Side-chain replacements in an antibody Fv against a DUF2132 protein

The target is a DUF2132 domain-containing protein from Pseudomonadota: MQADEPTATPHTLLAMPDSSAPAQRPQQARNPLHGLTLEAIVTQLADFYGWDDLGQRIPVRCFTHEPSVGSSLKFLRKTPWAREKVESLYLFMLRDQKRQDF

The starting Fv, with VH and VL each numbered sequentially: VH: EVQLVESGGGLVQPGGSLRLSCAASGFTFEDYKMNWVRQAPGKGLEWVGEIRQEALGGTTHYAESVKGRFTISRDDSKNSLYLQMNSLKTEDTAVYYCARDPFIGFSRSSDDYGMDPWGQGTTVTVSS VL: DIVMTQTPLSLSVTPGQPASISCKSSQSLDEEDGYMMFNWVLQKPGQSPQRLIYELSKRASGVPDRFSGSGSGTDFTLKISRVEAEDVGVYYCMQGVSGRTFGQGTKLEIK

Modelled complex:
Amino acid sequence: MQADEPTATPHTLLAMPDSSAPAQRPQQARNPLHGLTLEAIVTQLADFYGWDDLGQRIPVRCFTHEPSVGSSLKFLRKTPWAREKVESLYLFMLRDQKRQDF
Amino acid sequence: EVQLVESGGGLVQPGGSLRLSCAASGFTFEDYKMNWVRQAPGKGLEWVGEIRQEALGGTTHYAESVKGRFTISRDDSKNSLYLQMNSLKTEDTAVYYCARDPFIGFSRSSDDYGMDPWGQGTTVTVSS
Amino acid sequence: DIVMTQTPLSLSVTPGQPASISCKSSQSLDEEDGYMMFNWVLQKPGQSPQRLIYELSKRASGVPDRFSGSGSGTDFTLKISRVEAEDVGVYYCMQGVSGRTFGQGTKLEIK
């Protein structure tokens, strides 16, 4: 069971559509990272690419020197530009997985 | 093969509005953060702002000099980037470039295409 | 905003001689892990800007090895070991840590 924020967060608003209203909110713009923790993103990236390949794509030290999910989370949570690169790579990974669905 | 082509520049009076477009081809536009950069006549480069991929929320950031007056948008289904400029001032006179934000680790291949990630520019002149 | 200050603003070099361009940031660009969001951009006469150096010291595709970037903290340098005629243009440093900010540019000419 994923940890859900009890407050009215963006993903809570998107997960609880007010579809009973006549004017429907934009439902088609779903963020594929909605509801994912940074831990899940990093874990899936490391599983899919492996740490060596991940460190070649984003050469931050937490991926290239004694990498682990824990040390990566410590760095990424305080480093917005690096988190942005990780999120962009995750989006790319999701599309790459789909191209391998044969 | 990577191309960015700006359009919509022209002459406009102070206080006026103008909408610039950037058409992208030769790459998967939706995978990239995009930027607007401008260059006043005889001057250096000035970053105007950025917009993230729609799939990542499409969030924008702006230079202080344009914040509140300019709005960046994109339509990833049309491979297009836009700059809405309102309340134009004479200091907004410049060549405006769109530029792809290269994601260096995106591919392991040497597909840093060796191409200019910047368009040719479109000229905006704000004068009375 | 992080201000980037380049020196010199103009540089005239005899072909075959070295050139060096300095860029200073108003605050440290060091990251805890040593990774650098620092770039050099070249605008050749009559052309759009093009990427030259990224991640402090990595050359973009097609950039000759006579170009090298280095630095840390607030002090950064672009070096050209032997200037050639095609190197003419304006060189800009750019930080990517907080938004994007360009230096004023350094015009390189052949004398």
């Amino acid at each position: 069971m994923q940890a859900d924020e009890p407050t009215a967060t963006p993903h809570t608003l998107l997960a609880m559509p007010d579809s009973s209203a006549p004017a429907q909110r934009p439902q088609q713009a779903r963020n594929p990272l909605h509801g994912l923790t940074l831990e899940a993103i990093v874990t899936q990236l490391a599983d899919f690419y492996g740490w060596d390949d991940l460190g070649q794509r984003i050469p931050v030290r937490c991926f290239t020197h004694e990498p682990s999910v824990g040390s990566s989370l410590k760095f990424l949570r305080k480093t917005p530009w690096a988190r942005e690169k990780v999120e962009s790579l995750y989006l790319f990974m999701l599309r790459d997985q789909k191209r391998q669905d044969f | 093969e990577v191309q960015l082509v700006e359009s919509g520049g022209g002459l406009v009076q102070p206080g006026g509005s103008l909408r610039l477009s950037c058409a992208a081809s030769g790459f998967t536009f939706e995978d990239y953060k995009m930027n607007w950069v401008r260059q006043a006549p005889g001057k250096g480069l000035e970053w105007v702002g950025e917009i993230r991929q729609e799939a990542l929320g499409g969030t924008t950031h702006y230079a202080e000099s344009v914040k509140g007056r300019f709005t960046i948008s994109r339509d990833d289904s049309k491979n297009s980037l836009y700059l809405q400029m309102n309340s134009l001032k004479t200091e907004d006179t410049a060549v405006y470039y769109c530029a792809r934000d290269p994601f260096i680790g995106f591919s392991r291949s040497s597909d840093d295409y060796g191409m200019d990630p910047w368009g040719q520019g479109t000229t905006v002149t704000v004068s009375s | 905003d992080i201000v980037m200050t380049q020196t010199p603003l103009s540089l005239s070099v005899t072909p075959g001689q070295p050139a060096s361009i300095s860029c200073k940031s108003s605050q440290s660009l060091d990251e805890e892990d040593g990774y650098m969001m620092f770039n050099w951009v070249l605008q050749k006469p009559g052309q759009s800007p093009q990427r030259l150096i990224y991640e402090l010291s990595k050359r973009a595709s097609g950039v000759p090895d006579r170009f090298s970037g280095s630095g840390s903290g607030t002090d950064f340098t672009l070096k050209i070991s032997r200037v050639e005629a095609e190197d003419v243009g304006v060189y800009y440093c750019m930080q990517g840590v907080s938004g994007r900010t360009f230096g004023q540019g350094t015009k390189l000419e052949i004398k």

None of these binders has been made or assayed, so every structure and binding effect is a prediction.

The first candidate, VL p.Glu32Asp, is predicted to boost affinity for the target. In CDR-L1, Glu32 forms a salt bridge with target Lys78. Aspartate, one methylene shorter, instead lies against target Val60, Arg61 and Phe75 and hydrogen-bonds to the Arg61 backbone. As the pose shifts, VL Asp33 leaves target Phe75, VL Tyr35 gains a hydrogen bond to target Lys85, and VL Val97 meets target Trp81. The shorter acid probably lets the loop sit more snugly. This candidate becomes the incumbent, the best design so far and the base for further replacements.

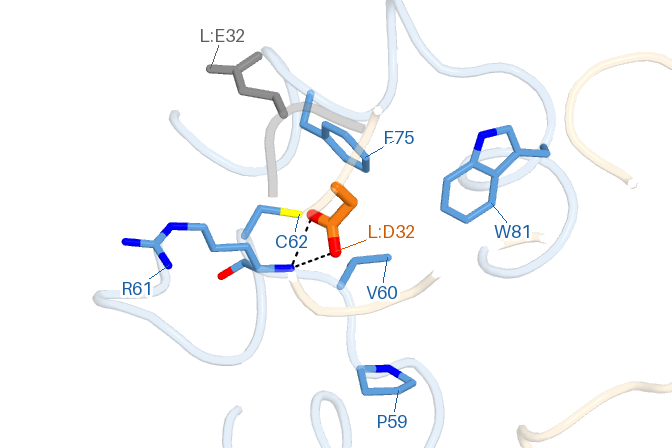
VL p.Glu32Asp, with the old side chain (gray) overlaid on the new (orange), beside target Val60, Arg61 and Phe75 (blue). Only one of the repeated predictions is pictured each time, with dashes for its possible hydrogen bonds; the text goes by what most predictions agree on, which may be fewer bonds.

For the VL p.Val97Asn variant, we'd expect weaker binding than the incumbent's. Valine in CDR-L3 rests against target Trp81, whereas asparagine only grazes it, suggesting that the indole ring prefers a nonpolar neighbor. The pose also moves, and VL Asp32 trades target Val60 and Arg61 for a salt bridge with Lys78. Valine stays.

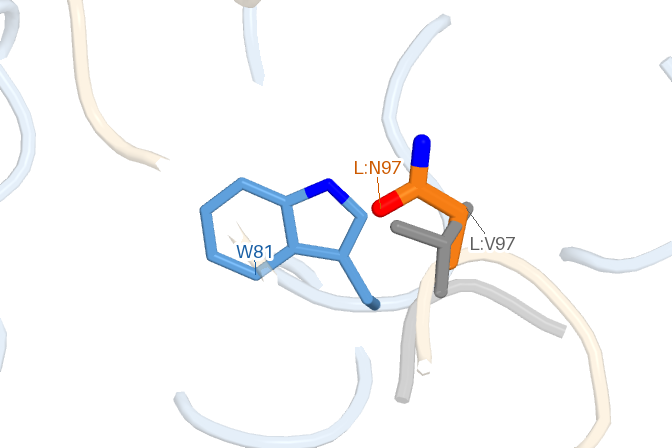
VL p.Val97Asn beside target Trp81.

With VH p.Leu56Tyr introduced, predicted affinity falls sharply. Leucine in CDR-H2 fits against target Leu33 and Ser88. The tyrosine variant cannot be placed reliably on the target, so its contacts are unknown, but a larger, rigid ring may not fit this space.

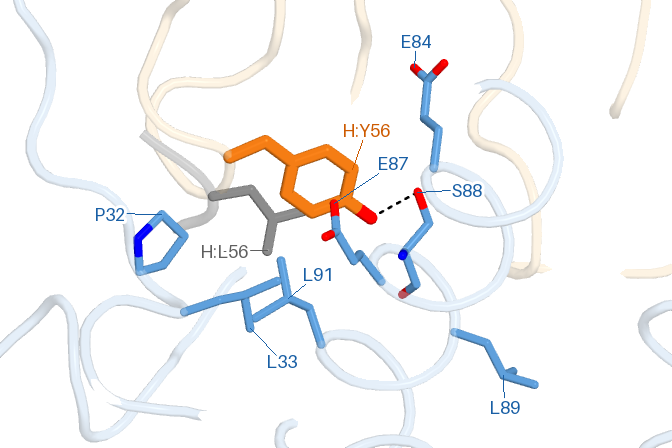
VH p.Leu56Tyr with target Leu33, Ser88 and Leu91.

VH p.Lys33Asp seems, in the model, to diminish affinity greatly. The CDR-H1 lysine pairs with target Glu84, and no dependable binding arrangement emerges for the variant. Reversing the charge would remove that salt bridge and put another acid near the target glutamate, which already has VH Glu50 close by.

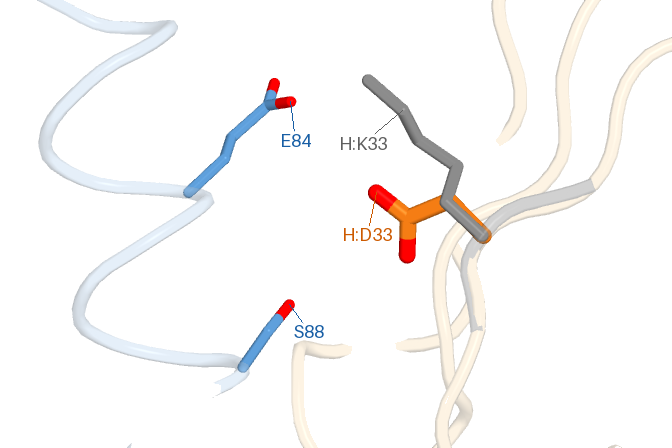
VH p.Lys33Asp overlaid on the incumbent's pose, near target Glu84 and Ser88.

Within the binder, VL p.Glu31Trp decreases predicted affinity. Both side chains at this CDR-L1 position touch target Thr79 and Trp81, but only glutamate accepts a hydrogen bond from the latter. The shifted pose also separates VL Asp32 from target Val60 and VL Val97 from target Trp81. Aromatic bulk apparently cannot make up for these losses.

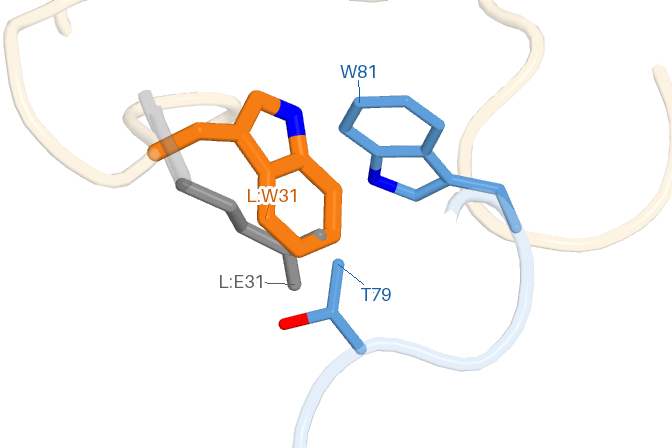
VL p.Glu31Trp beside target Thr79 and Trp81.

The pair VH p.Arg52Phe + VL p.Tyr35Leu is predicted to compromise affinity severely. In CDR-H2, phenylalanine still leans on target Glu84 but cannot reproduce arginine's salt bridge with target Glu87. In CDR-L1, leucine keeps tyrosine's contacts with target Pro59, Trp81 and Lys85, but loses Val60 and the hydrogen bond to Lys85. The pose changes too, parting VL Glu31 from target Trp81. Either replacement could be responsible, and neither is kept.

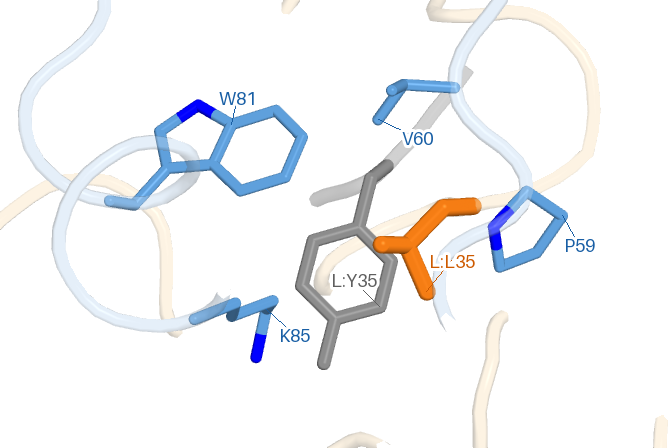
VL p.Tyr35Leu among target Pro59, Val60, Trp81 and Lys85.

For VL p.Glu31Phe, we'd expect binding to be weaker than the incumbent's. Like tryptophan, phenylalanine preserves contact with target Thr79 and Trp81 but forfeits the hydrogen bond. The binder moves, and VL Asp32 loses much of its hold. Two aromatics with the same outcome suggest that this position benefits from a hydrogen-bond acceptor.

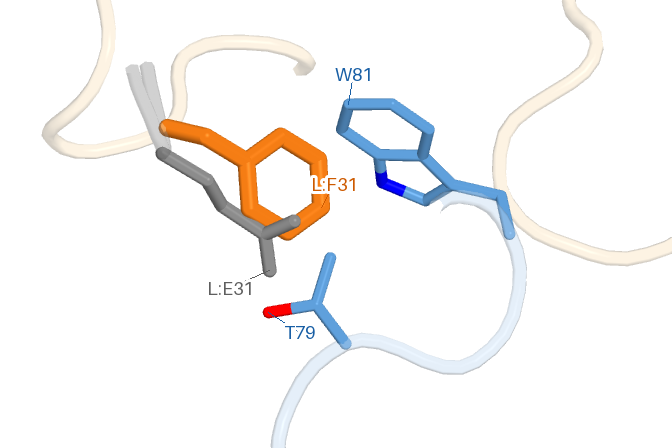
VL p.Glu31Phe beside target Thr79 and Trp81.

With VH p.Glu50Met + VH p.Gln53Tyr introduced, computed affinity drops steeply. In the incumbent's CDR-H2, Glu50 sits near the like-charged target Glu84, while Gln53 hydrogen-bonds to target Ser88 and touches Leu91. The variant has no trustworthy pose. Methionine might relieve repulsion and tyrosine might crowd the target helix, but their effects cannot be separated here.

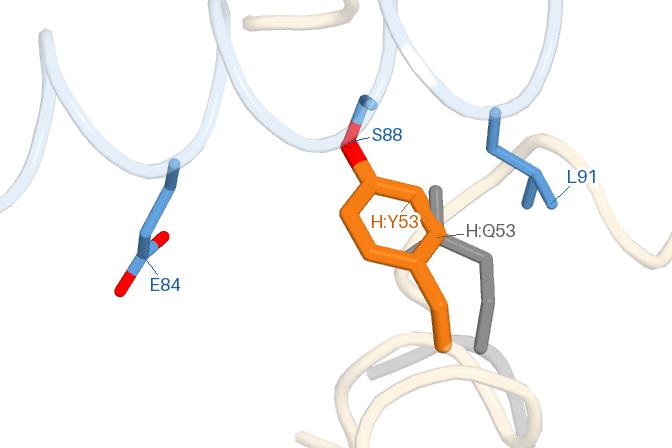
VH p.Gln53Tyr overlaid on the incumbent's pose, near target Glu84, Ser88 and Leu91.

VH p.Asp31Tyr + VH p.Ala55Phe seems to diminish modelled affinity drastically. Asp31 in CDR-H1 forms a salt bridge with target Arg95, and Ala55 in CDR-H2 tucks against target Leu91. With both turned aromatic, the binder's placement is uncertain. Lost charge, excess bulk or both could account for this.

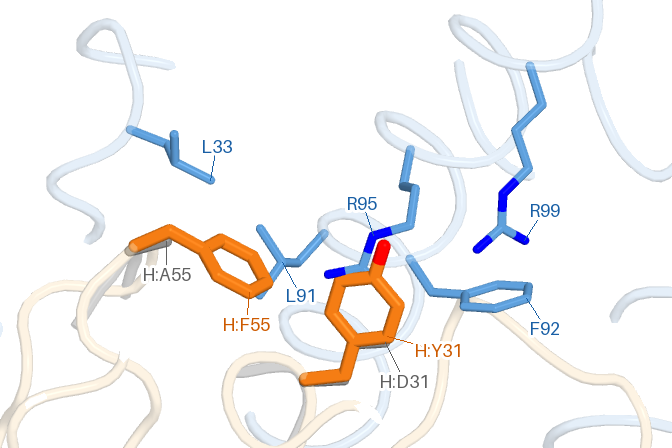
VH p.Asp31Tyr + VH p.Ala55Phe overlaid on the incumbent's pose, near target Leu91, Phe92 and Arg95.

The VH p.Asp31Trp replacement decreases the binder's predicted affinity. Tryptophan lies against target Arg95, exchanging a salt bridge for surface contact. Farther away, VL Asp32 loses target Val60 and VL Tyr35 loses its hydrogen bond to target Lys85. The target arginine appears better served by an opposite charge than by a ring, and aspartate remains.

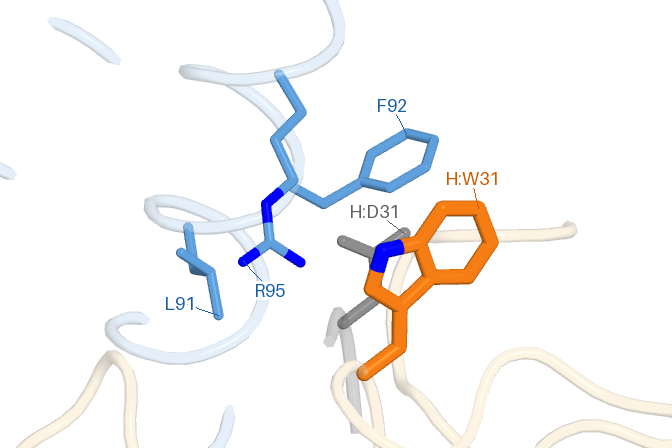
VH p.Asp31Trp with target Leu91, Phe92 and Arg95.

VL p.Tyr35Ile is expected to compromise affinity. Isoleucine still reaches target Pro59, Val60 and Trp81, but gives up both packing and hydrogen bonding with Lys85. In the altered pose, VL Asp33 takes over target Arg61 from VL Asp32. A shorter aliphatic side chain probably cannot span this patch as tyrosine does.

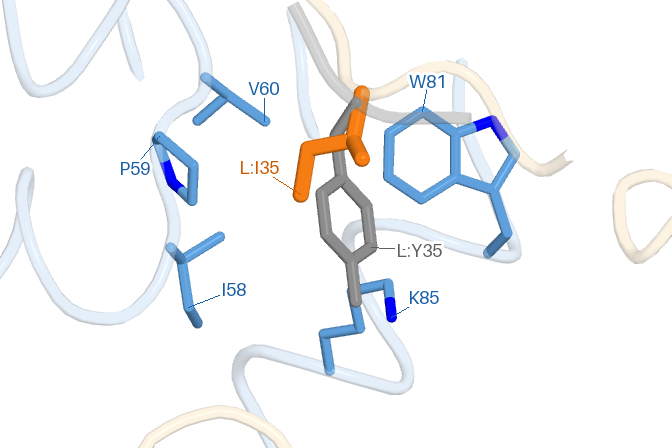
VL p.Tyr35Ile among target Pro59, Val60, Trp81 and Lys85.

For the VH p.Glu50Asn variant, we'd expect far weaker binding than the incumbent's. Asparagine removes the like charge near target Glu84 and makes no lasting contact of its own, so the local contacts do not explain the result. Elsewhere, VH Phe103 loses target Lys85, and VL Asp32 loses target Val60 and its bond to the Arg61 backbone. The binder's glutamate may help organize its own loops, and it is retained.

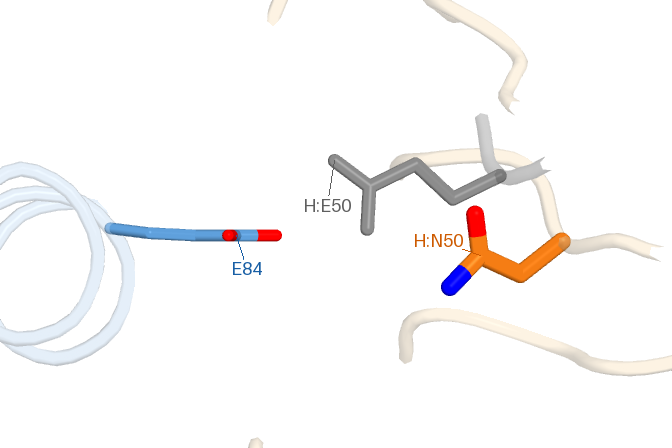
VH p.Glu50Asn beside target Glu84.

With VH p.Lys33Arg + VH p.Gln53Val introduced, predicted affinity falls a long way. The original residues supply a salt bridge to target Glu84 and a hydrogen bond to target Ser88, and the variant finds no convincing pose. Arginine preserves the charge but changes its shape and reach, while valine's side chain cannot hydrogen-bond. Either could matter.

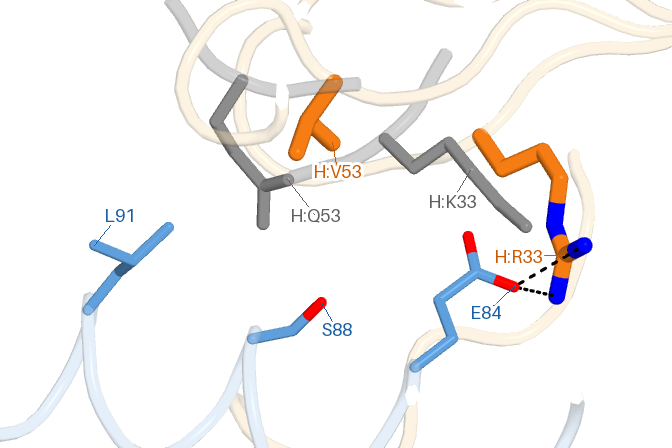
VH p.Lys33Arg + VH p.Gln53Val with target Glu84, Ser88 and Leu91.

VH p.Thr28Asp seems to enhance computed affinity. Threonine in CDR-H1 rests against target Arg95, whereas aspartate forms a salt bridge with target Arg99. These arginines lie about a helical turn apart, and another acid alongside VH Glu30 and Asp31 plausibly complements their positive charge. This candidate becomes the incumbent.

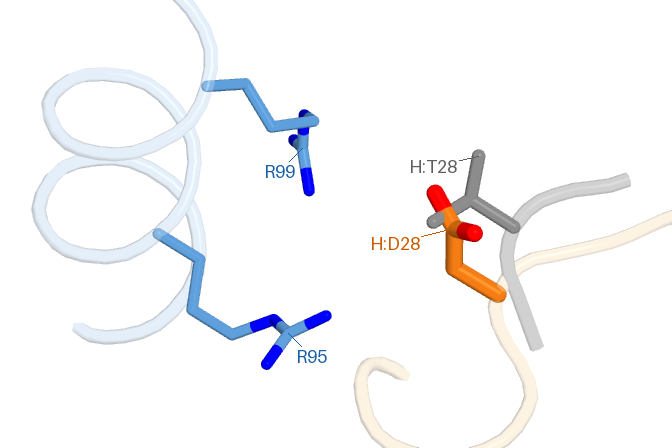
VH p.Thr28Asp beside target Arg95 and Arg99.

The pair VH p.Ile104Val + VL p.Met37Gln is predicted to boost affinity. In CDR-H3, isoleucine only brushes target Arg57, and valine has no persistent contact. In CDR-L1, methionine lies against target Trp81 and Lys85; glutamine keeps the first contact and hydrogen-bonds to the lysine. Meanwhile, VL Tyr35 gains target Ile58 but loses its own bond to that lysine, VH Asp28 parts from target Arg99, and VH Leu56 leaves target Glu87. The amide offers a plausible explanation, but neither replacement is examined alone. Both are carried forward.

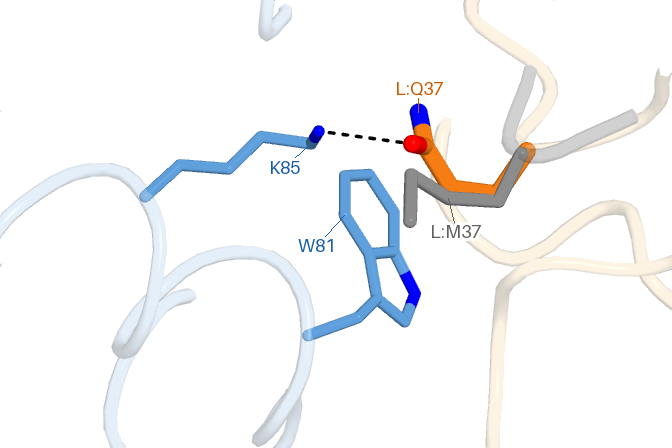
VL p.Met37Gln beside target Trp81 and Lys85.

For VH p.Asp31Glu + VH p.Lys33Gln, we'd expect much weaker binding than the new incumbent's. The original residues pair with target Arg95 and Glu84, respectively. Glutamate lengthens the first side chain, and glutamine neutralizes the second. Losing the positive charge is a reasonable suspect, though two changes and an uncertain pose leave the cause open.

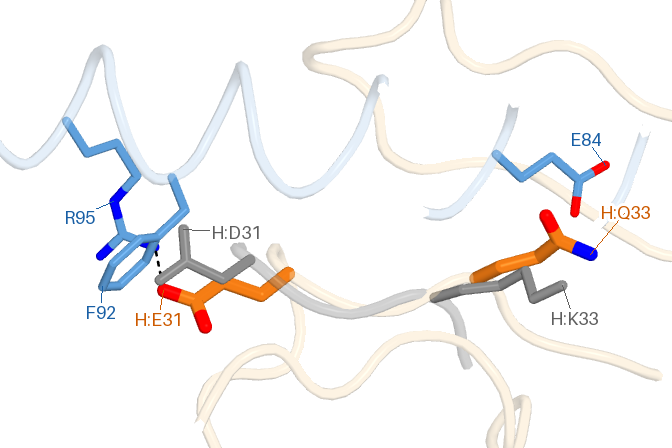
VH p.Asp31Glu + VH p.Lys33Gln with target Glu84, Phe92 and Arg95.

With VH p.Glu30Tyr + VH p.Lys33Arg introduced, modelled affinity plunges. Tyrosine removes a CDR-H1 acid that both touches target Arg95 and forms a salt bridge with it, while arginine reshapes the partner of target Glu84. No reliable pose results. Every candidate replacing VH Lys33 fares badly, although only the aspartate variant isolates that position.

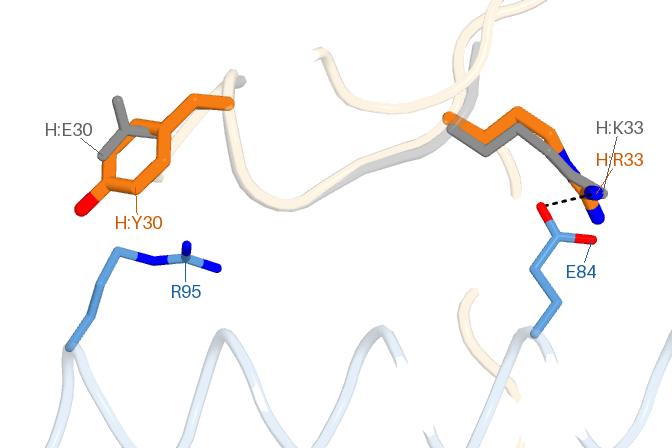
VH p.Glu30Tyr + VH p.Lys33Arg with target Glu84 and Arg95.

The best design overall carries VH p.Thr28Asp + VH p.Ile104Val + VL p.Glu32Asp + VL p.Met37Gln. It is predicted to bind far better than the starting Fv, with moderate confidence in its modelled interface.

Its sequence: VH: EVQLVESGGGLVQPGGSLRLSCAASGFDFEDYKMNWVRQAPGKGLEWVGEIRQEALGGTTHYAESVKGRFTISRDDSKNSLYLQMNSLKTEDTAVYYCARDPFVGFSRSSDDYGMDPWGQGTTVTVSS VL: DIVMTQTPLSLSVTPGQPASISCKSSQSLDEDDGYMQFNWVLQKPGQSPQRLIYELSKRASGVPDRFSGSGSGTDFTLKISRVEAEDVGVYYCMQGVSGRTFGQGTKLEIK

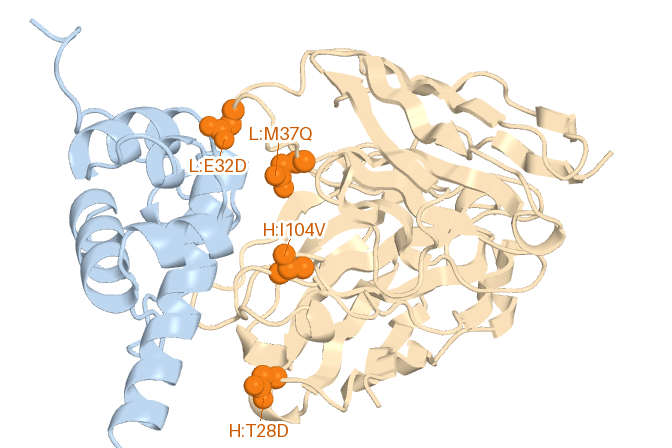
The final complex, with the target pale blue, the binder pale orange and side chains that differ from the start as orange spheres.

Against this target, the predictions favor matched charges on VH: acids at 28, 30 and 31, which all pair with target Arg95 in the final model, Lys33 opposite target Glu84, and Arg52 opposite target Glu87. They favor keeping VH Gln53 as a polar partner for target Ser88, and the nonpolar VH Ala55 and Leu56 against target Leu91. VH Phe103 contacts target Ile58 and Lys85, and VH Phe106 covers target Leu89 and Phe92, though neither position is varied here.

On VL, the predictions favor a hydrogen-bond acceptor at 31 and a nonpolar valine at 97 for target Trp81, a short acid at 32 against target Arg61, and tyrosine at 35 across target Pro59, Val60 and Trp81. Glutamine at VL 37, bonding to target Lys85, is favored in combination with VH Val104. They argue against aromatic replacements at VL 31, VH 31 and VH 56, reversing the charge at VH 33, and neutralizing VH Glu50 merely because it sits near another acid.